The starting design is a 118-residue nanobody that sits across a helix and a nearby loop of its target, a bacterial SDR family NAD(P)-dependent oxidoreductase.

Target sequence: MTQHTLTTLPRDERLTGRTAIVTGSTSGLGEATAHVLAASGAHVVVHGRDTSRAQRVAEQISANGGHSSVVTGDLASSPDAARAFASRATDVLGGHVDILVNNAGIFPVGPTDALPDDDVAALLATNIRMPHDLVGALAPAMAARGSGVVVNITSWMAHVGTPGVGLYPATKAALEHLTRAWAAEFGPRGSGSTPSRPVPR

Starting nanobody: EVQLVESGGGLVQPGGSLRLSCAASGYTDEPFATGWYRQAPGKGREFVAAIFIFNITEYADSVKGRFTISRDNSKNTVYLQMNSLRAEDTAVYYCAALLDILSDEFYWGQGTQVTVSS

Predicted complex (target, then binder):
């Protein structure tokens, strides 16, 4: 199989000293994201379920003068798997994560009365629960440091869409809503507002 | 101000070809991603093809081998060459660009109609 041949990019260095995780970064949009962040100077965790594909991306990043680490896993297999991945990725990045890109996703299609139960479970686990679990594991520390960003791939460019049918579009809408909710929960607090008081009764 | 303008749509017979263009203005650096989506009457918008920085490309399964996405950075233009067109390719085709993944600068064009019929 022929791999992509990538053009060497000038490093722009705006992310020197920053760390990043890109889920599902062994192909497509995720791979491109990992390359951009590394070319900007970040230390990037490349993630996928297939070690050899993830290592290939890491080797390409290194050939372009970037810095990456591979952390593999099936993050949707359980909430504990997602949290363990977050912990391992944080450790290999030197104890902090500045950028989380929730890119991994799956796209089983089918009408509501025929989508297999395992596909329903996998779709919810991968497209909604896994980003939720990763944000829960990583965003509090970002907020405490006063720095960090979560990018959720909800306006996606490369994923196969199914035209308004089935559960997949609903998971995209859910993640779009969660993105706004997480921005409110973990973003700058108290911008022009007073502290809340408990309401009696 | 960033604008994306699609062109090249039209009426074509099955088996024919069209080339769509997406001309961008309001930025000069290579965008992180530019892609094509389509929407048939009464259906949701679906992904067709995308080109990313580093010439990484992706295609929907339904168009692989028939459609080719390409970029001419000197013209800030992305093309979709559509060959072996079928009736089911009839749709409004939209260009979309994501300028920088970290800044969430994402834009849509207004669309161009492609009609494949005898």
């Amino acid at each position: 199989m022929t791999q992509h041949t990538l053009t060497t990019l000038p490093r722009d260095e705006r992310l020197t000293g920053r760390t990043a995780i890109v889920t599902g970064s062994t192909s497509g949009l995720g791979e491109a994201t990992a390359h951009v962040l590394a070319a900007s100077g970040a230390h990037v965790v490349v993630h996928g379920r297939d070690t050899s594909r993830a290592q290939r991306v890491a080797e390409q990043i290194s050939a372009n003068g970037g810095h990456s680490s591979v952390v593999t896993g099936d993050l949707a297999s359980s909430p504990d798997a997602a949290r363990a991945f977050a912990s391992r990725a944080t450790d290999v990045l030197g104890g902090h994560v500045d950028i989380l890109v929730n890119n991994a996703g799956i796209f089983p299609v089918g009408p509501t009365d025929a989508l297999p139960d395992d596909d329903v479970a996998a779709l919810l686990a991968t497209n909604i629960r896994m980003p939720h679990d990763l944000v829960g594991a990583l965003a509090p520390a970002m907020a405490a440091r006063g720095s960090g960003v979560v990018v959720n791939i909800t306006s996606w460019m490369a994923h196969v869409g199914t035209p308004g049918v089935g559960l997949y579009p609903a998971t995209k809408a859910a993640l779009e809503h969660l993105t706004r909710a997480w921005a409110a929960e973990f973003g700058p607090r108290g911008s022009g507002s007073t502290p809340s008081r408990p309401v009696p009764r | 101000e960033v604008q994306l303008v699609e062109s090249g749509g039209g009426l074509v017979q099955p088996g024919g070809s069209l080339r769509l263009s997406c001309a961008a203005s309001g930025y000069t650096d290579e965008p992180f991603a530019t892609g094509w989506y389509r929407q048939a009457p009464g259906k949701g918008r679906e992904f067709v093809a995308a080109i990313f920085i580093f010439n990484i490309t992706e295609y929907a399964d339904s168009v692989k081998g028939r459609f080719t996405i390409s970029r001419d950075n000197s013209k800030n233009t992305v093309y979709l060459q559509m060959n072996s067109l079928r009736a089911e390719d009839t749709a409004v085709y939209y260009c979309a660009a994501l300028l920088d993944i970290l800044s969430d600068e994402f834009y849509w064009g207004q669309g161009t109609q492609v009609t494949v019929s005898s």

The binder's F32 in CDR1, F52, I53, F54 and I56 in CDR2, and I101 in CDR3 cover the mostly helical target stretch from G28 to V36. Its framework residues Y37, F47 and A50 gather around target M157 in the loop, and its D100 forms a salt bridge with target R14. All structures and binding effects here are computed predictions, not laboratory measurements. Each round mutates the best design so far, called the parent.

## Round 1

Binder G35 has no steady target contact, while F52 lies against target G28, L29 and A32. Does changing G to P at position 35 and F to D at 52 impair binding?

Yes, predicted binding is impaired, and no reliable pose emerges. Aspartate may suit this nonpolar patch poorly, or proline may distort the nanobody.

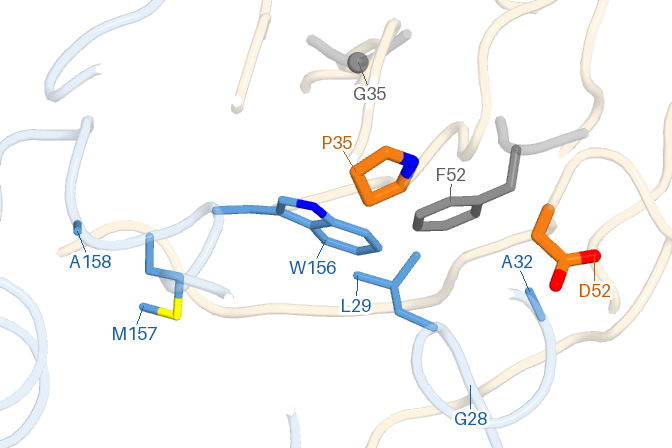
F to D at 52 and G to P at 35, with old side chains gray, new ones orange, and target residues including L29, A32 and M157 blue. Here and below, any dashes link polar atoms that lie close in one sampled model; some don't hold up in repeat predictions, and the text doesn't count them.

## Round 2

Neither A33 nor N55 of the binder steadily touches the target. Would ordering A to G at position 33 with N to D at 55 give you a better binder?

Yes, a better binder is predicted, and it becomes the parent. The pose shifts, G33 grazes target M157, and D55 finds no steady partner. Removing a methyl group may give the loop room, but neither mutation is tested alone.

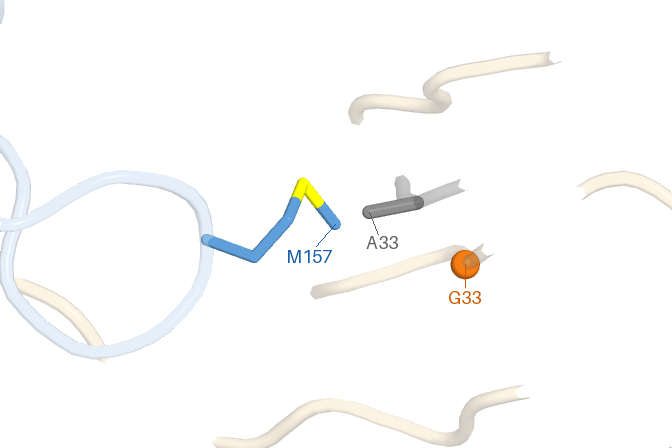
A to G at 33, beside target M157.

## Round 3

Binder F32 rests on target L29, A32, T33 and V36. D100 now only brushes target L9, and I101 skims target L29, T33 and I153. Would a variant with F to A at position 32, D to H at 100 and I to V at 101 be preferred?

No, the parent is predicted to bind far better, and the variant cannot be placed with confidence. Losing the broad phenylalanine contact is a plausible cause, though the other mutations may contribute.

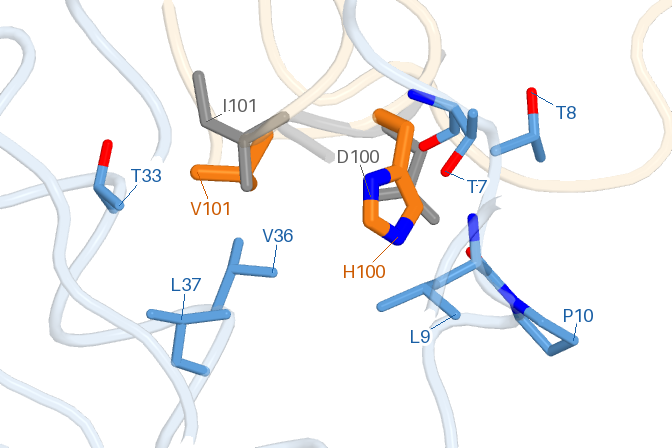
I to V at 101 and D to H at 100, laid onto the parent's pose near target L9, T33 and L37.

## Round 4

Binder G33 grazes target M157, and F54 leans on target H35. Which way does binding move with G to S at position 33 and F to Y at 54?

Predicted binding stays about flat, so the parent is kept. In a shifted pose, S33 brushes target W156 and Y54 still meets target H35, suggesting that either ring serves. Target M157 loses its backbone hydrogen bond with binder Y37 and its contact with binder F52, at no evident net cost.

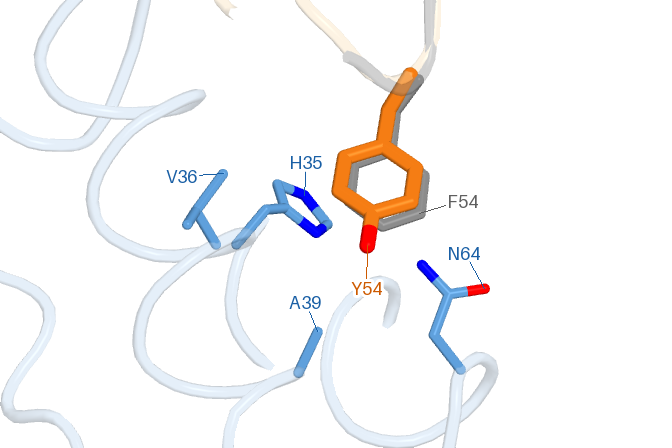
F to Y at 54, with target H35, V36, A39 and N64.

## Round 5

Binder G33 lies close to target M157, and I101 lightly touches target L29, T33 and I153. True or false: G to F at position 33 with I to T at 101 strengthens binding?

False; modelled binding gets far weaker, with no dependable pose. A large ring may not fit where glycine sits, and threonine brings a hydroxyl into largely nonpolar surroundings.

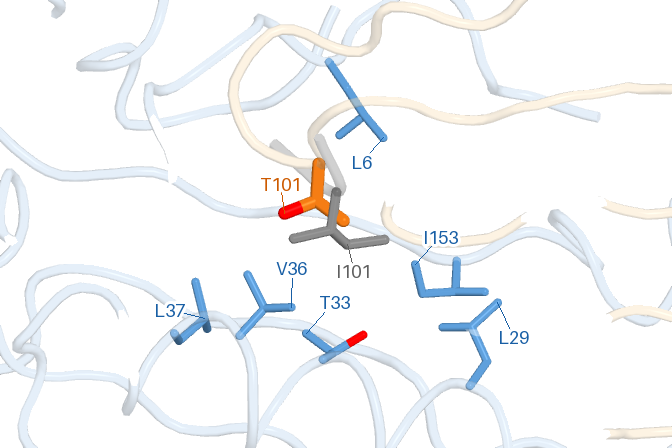
I to T at 101, laid onto the parent's pose near target L29, T33 and I153.

## Round 6

Next to the lightly engaged I101, binder L102 nestles against target L37. Would I to T at position 101 and L to D at 102 compromise the binder's hold?

Yes, the predicted hold is much weaker, and the pose is uncertain. Both mutations make a greasy part of CDR3 polar, and burying aspartate against leucine is probably costly.

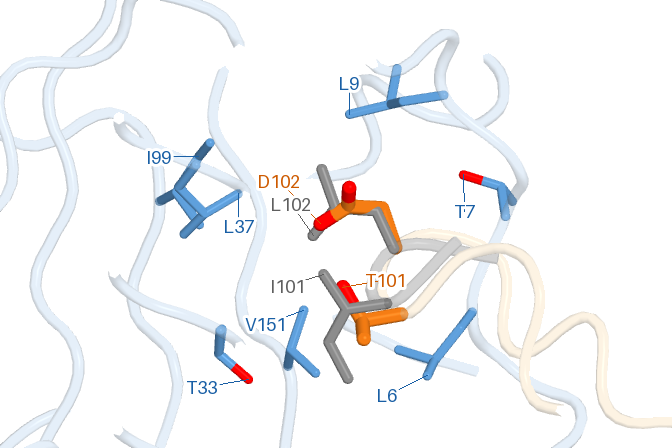
L to D at 102 and I to T at 101, laid onto the parent's pose near target T33, L37 and V151.

## Round 7

Binder F52 contacts target G28, L29, A32 and M157, while L102 meets target L37. Does changing F to S at position 52 and L to S at 102 impair binding?

Yes, computed binding is severely impaired, and no convincing pose remains. Small, polar serines probably cannot replace the nonpolar surface these side chains supply.

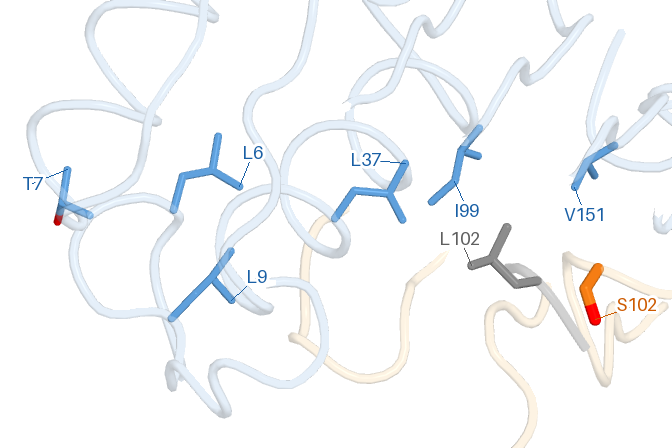
L to S at 102, with target residues including L37 and V151.

## Round 8

Binder I53 and L102 sit against target V36 and L37 respectively, and D100 brushes target L9. Would ordering I to W at position 53, D to T at 100 and L to Y at 102 give you a better binder?

No, a far worse one is predicted, without a trustworthy pose. The bulky rings may crowd sites that accommodate smaller side chains.

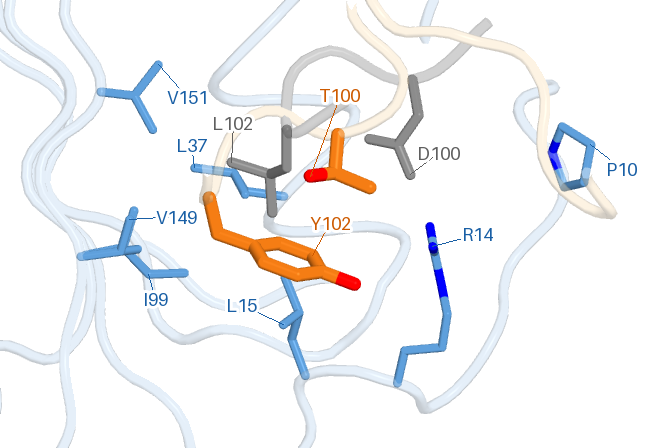
L to Y at 102 and D to T at 100, with target residues including R14, L37 and V151.

## Round 9

Binder E30 has no steady contact, I53 touches target V36, and L98 rests on target W156. Would a variant with E to Q at position 30, I to V at 53 and L to P at 98 be preferred?

No, the parent is expected to bind far better. With no reliable pose, the cause is unclear, but proline could both bend CDR3 and sacrifice the tryptophan contact.

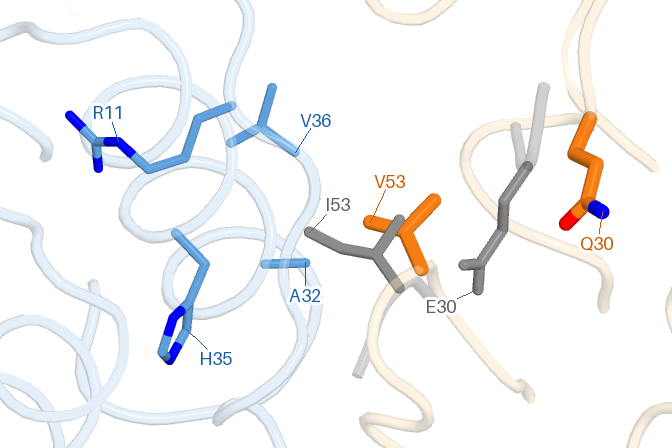
I to V at 53 and E to Q at 30, with target R11, A32, H35 and V36.

## Round 10

Binder F52 covers target G28, L29, A32 and M157; I56 covers target G28, E31 and A32; and L98 meets target W156. Which way does binding move with F to V at position 52, I to V at 56 and L to M at 98?

Downward, in the prediction. M98 retains target W156, but V52 keeps only target L29 and V56 only target G28. The shifted pose adds contacts elsewhere while separating binder Y37 from target M157. The valines seem too short to cover the helix.

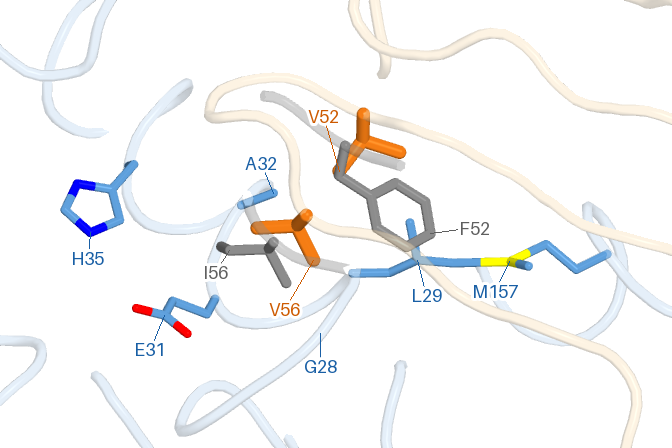
F to V at 52 and I to V at 56, with target residues including G28, L29, E31 and A32.

## Round 11

Binder F54 lies on target H35, and I56 on target G28, E31 and A32. True or false: F to P at position 54 with I to R at 56 strengthens binding?

False; predicted binding weakens, and the variant has no clear placement. Arginine could in principle pair with target E31, but the loss of two nonpolar contacts may matter more.

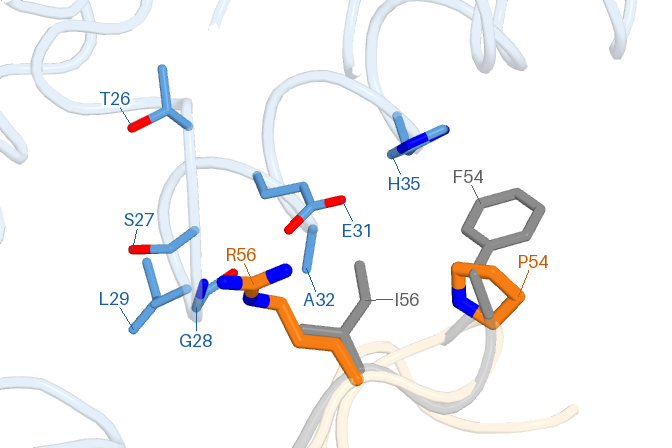
I to R at 56 and F to P at 54, laid onto the parent's pose near target E31, A32 and H35.

## Round 12

Binder F52 spans target G28, L29, A32 and M157, while I53 touches target V36. Would F to Y at position 52 and I to P at 53 compromise the hold?

Unlikely; the hold is predicted to tighten greatly, and this variant becomes the parent. Both positions keep their partners as the pose shifts. Binder F54 gains target V36, I56 gains target H35, and L102 trades target L37 for V151. Binder F32 loses target T33, and Y37 stops packing against target M157. Tyrosine adds a hydroxyl while preserving the ring, and proline may stiffen CDR2 in a useful shape.

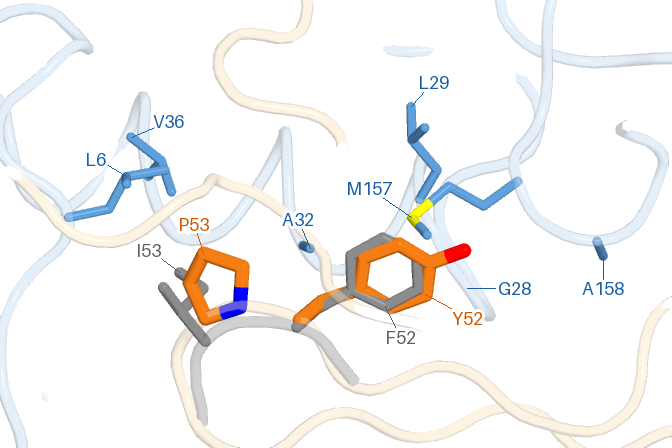
F to Y at 52 and I to P at 53, with target residues including L29, A32, V36 and M157.

## Round 13

Binder Y52 contacts target G28, L29, A32 and M157, and S103 has no steady partner. Does changing Y to F at position 52 and S to D at 103 impair binding?

Yes, predicted binding falls sharply. F52 keeps the helix contacts but exchanges target M157 for W156, and D103 grazes target R201. Binder F54 and I56 lose their newly gained contacts as the pose moves. This suggests that the hydroxyl matters, although the added charge could also be responsible.

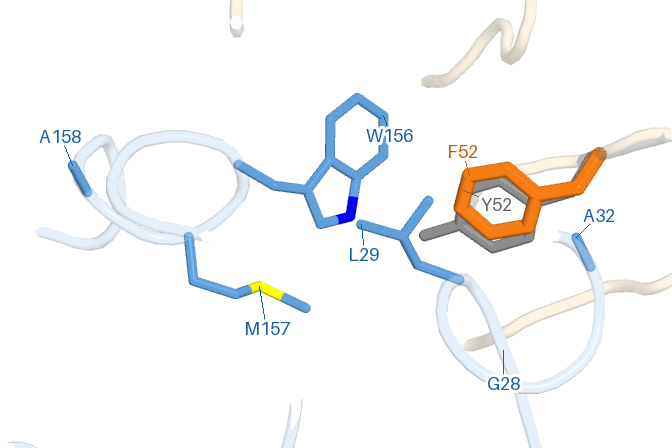
Y to F at 52, with target residues including L29, A32, W156 and M157.

## Round 14

Binder I56 fits against target G28, E31, A32 and H35, and L98 now touches target M157. Would ordering I to F at position 56 with L to Y at 98 give you a better binder?

No, a much worse one is expected. In the altered pose, F56 keeps only target E31, Y98 meets target L29 and W156, and F32 regains target T33. A flat ring may fit the helix less well than branched isoleucine does.

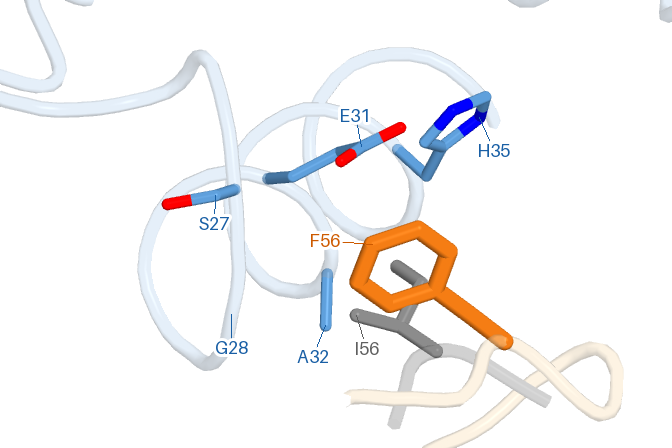
I to F at 56, with target residues including G28, E31, A32 and H35.

## Round 15

Binder I101 touches target L29, E105 has no steady contact, and F106 rests on target M157 and V160. Would a variant with I to L at position 101, E to R at 105 and F to L at 106 be preferred?

Yes, it is predicted to bind better and becomes the parent. L101 meets target T33, R105 brushes target S155, and L106 lies against target S155 and W156. Binder R45 gains a backbone-to-backbone hydrogen bond with target V160, F47 moves from target M157 to W156, and L102 leaves target V151. Together, the mutations may seat the target loop better against the framework.

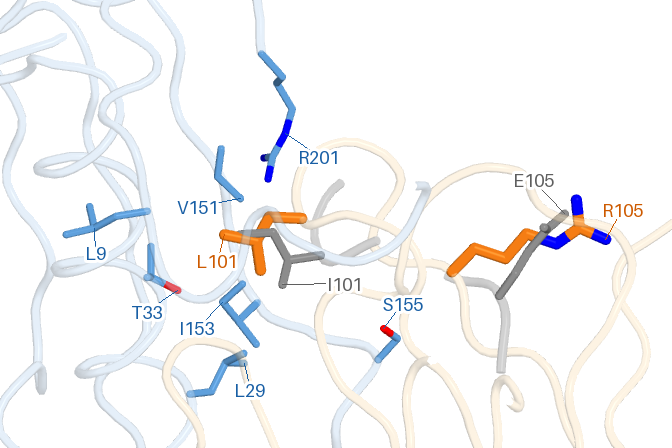
I to L at 101 and E to R at 105, with target residues including L29, T33 and S155.

## What the target wants

The best design comes from round 15 and is predicted to bind far better than the start, with a confidently modelled interface. It carries G33, Y52, P53, D55, L101, R105 and L106.

Final nanobody: EVQLVESGGGLVQPGGSLRLSCAASGYTDEPFGTGWYRQAPGKGREFVAAIYPFDITEYADSVKGRFTISRDNSKNTVYLQMNSLRAEDTAVYYCAALLDLLSDRLYWGQGTQVTVSS

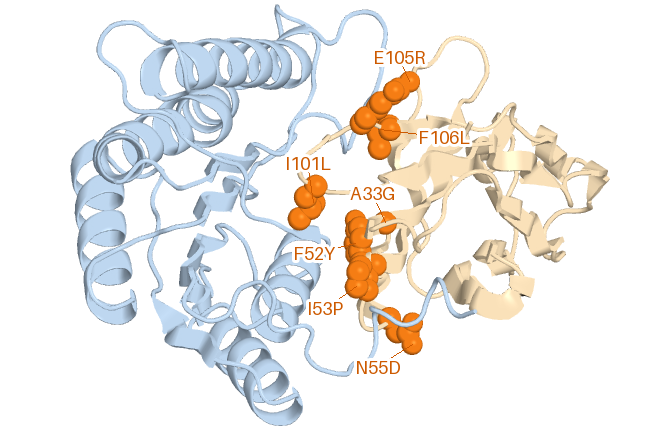
The final complex, with the target pale blue, the binder pale orange, and side chains that differ from the start as orange spheres.

Along the target helix, the predictions favor close, mostly nonpolar coverage: aromatic rings at binder positions 32, 52 and 54, compact proline at 53, and branched side chains at 56 and 101. Binder Y52 bridges helix and loop, hydrogen bonding to target W156 in the final model.

At the target loop, they favor packing combined with hydrogen bonds. Binder F47, A50, L98 and L106 surround target W156. Binder Y37, F47 and R45 bond to the backbone of target M157, A158 and V160 respectively, while binder D104 bonds to target T154 and S155.

Because the mutations come in groups, lessons about single positions remain inferences. The predictions argue against shrinking binder positions 32, 52 or 56, making 101 or 102 polar, placing large rings at 33, 53 or 56, and putting proline at 35, 54 or 98.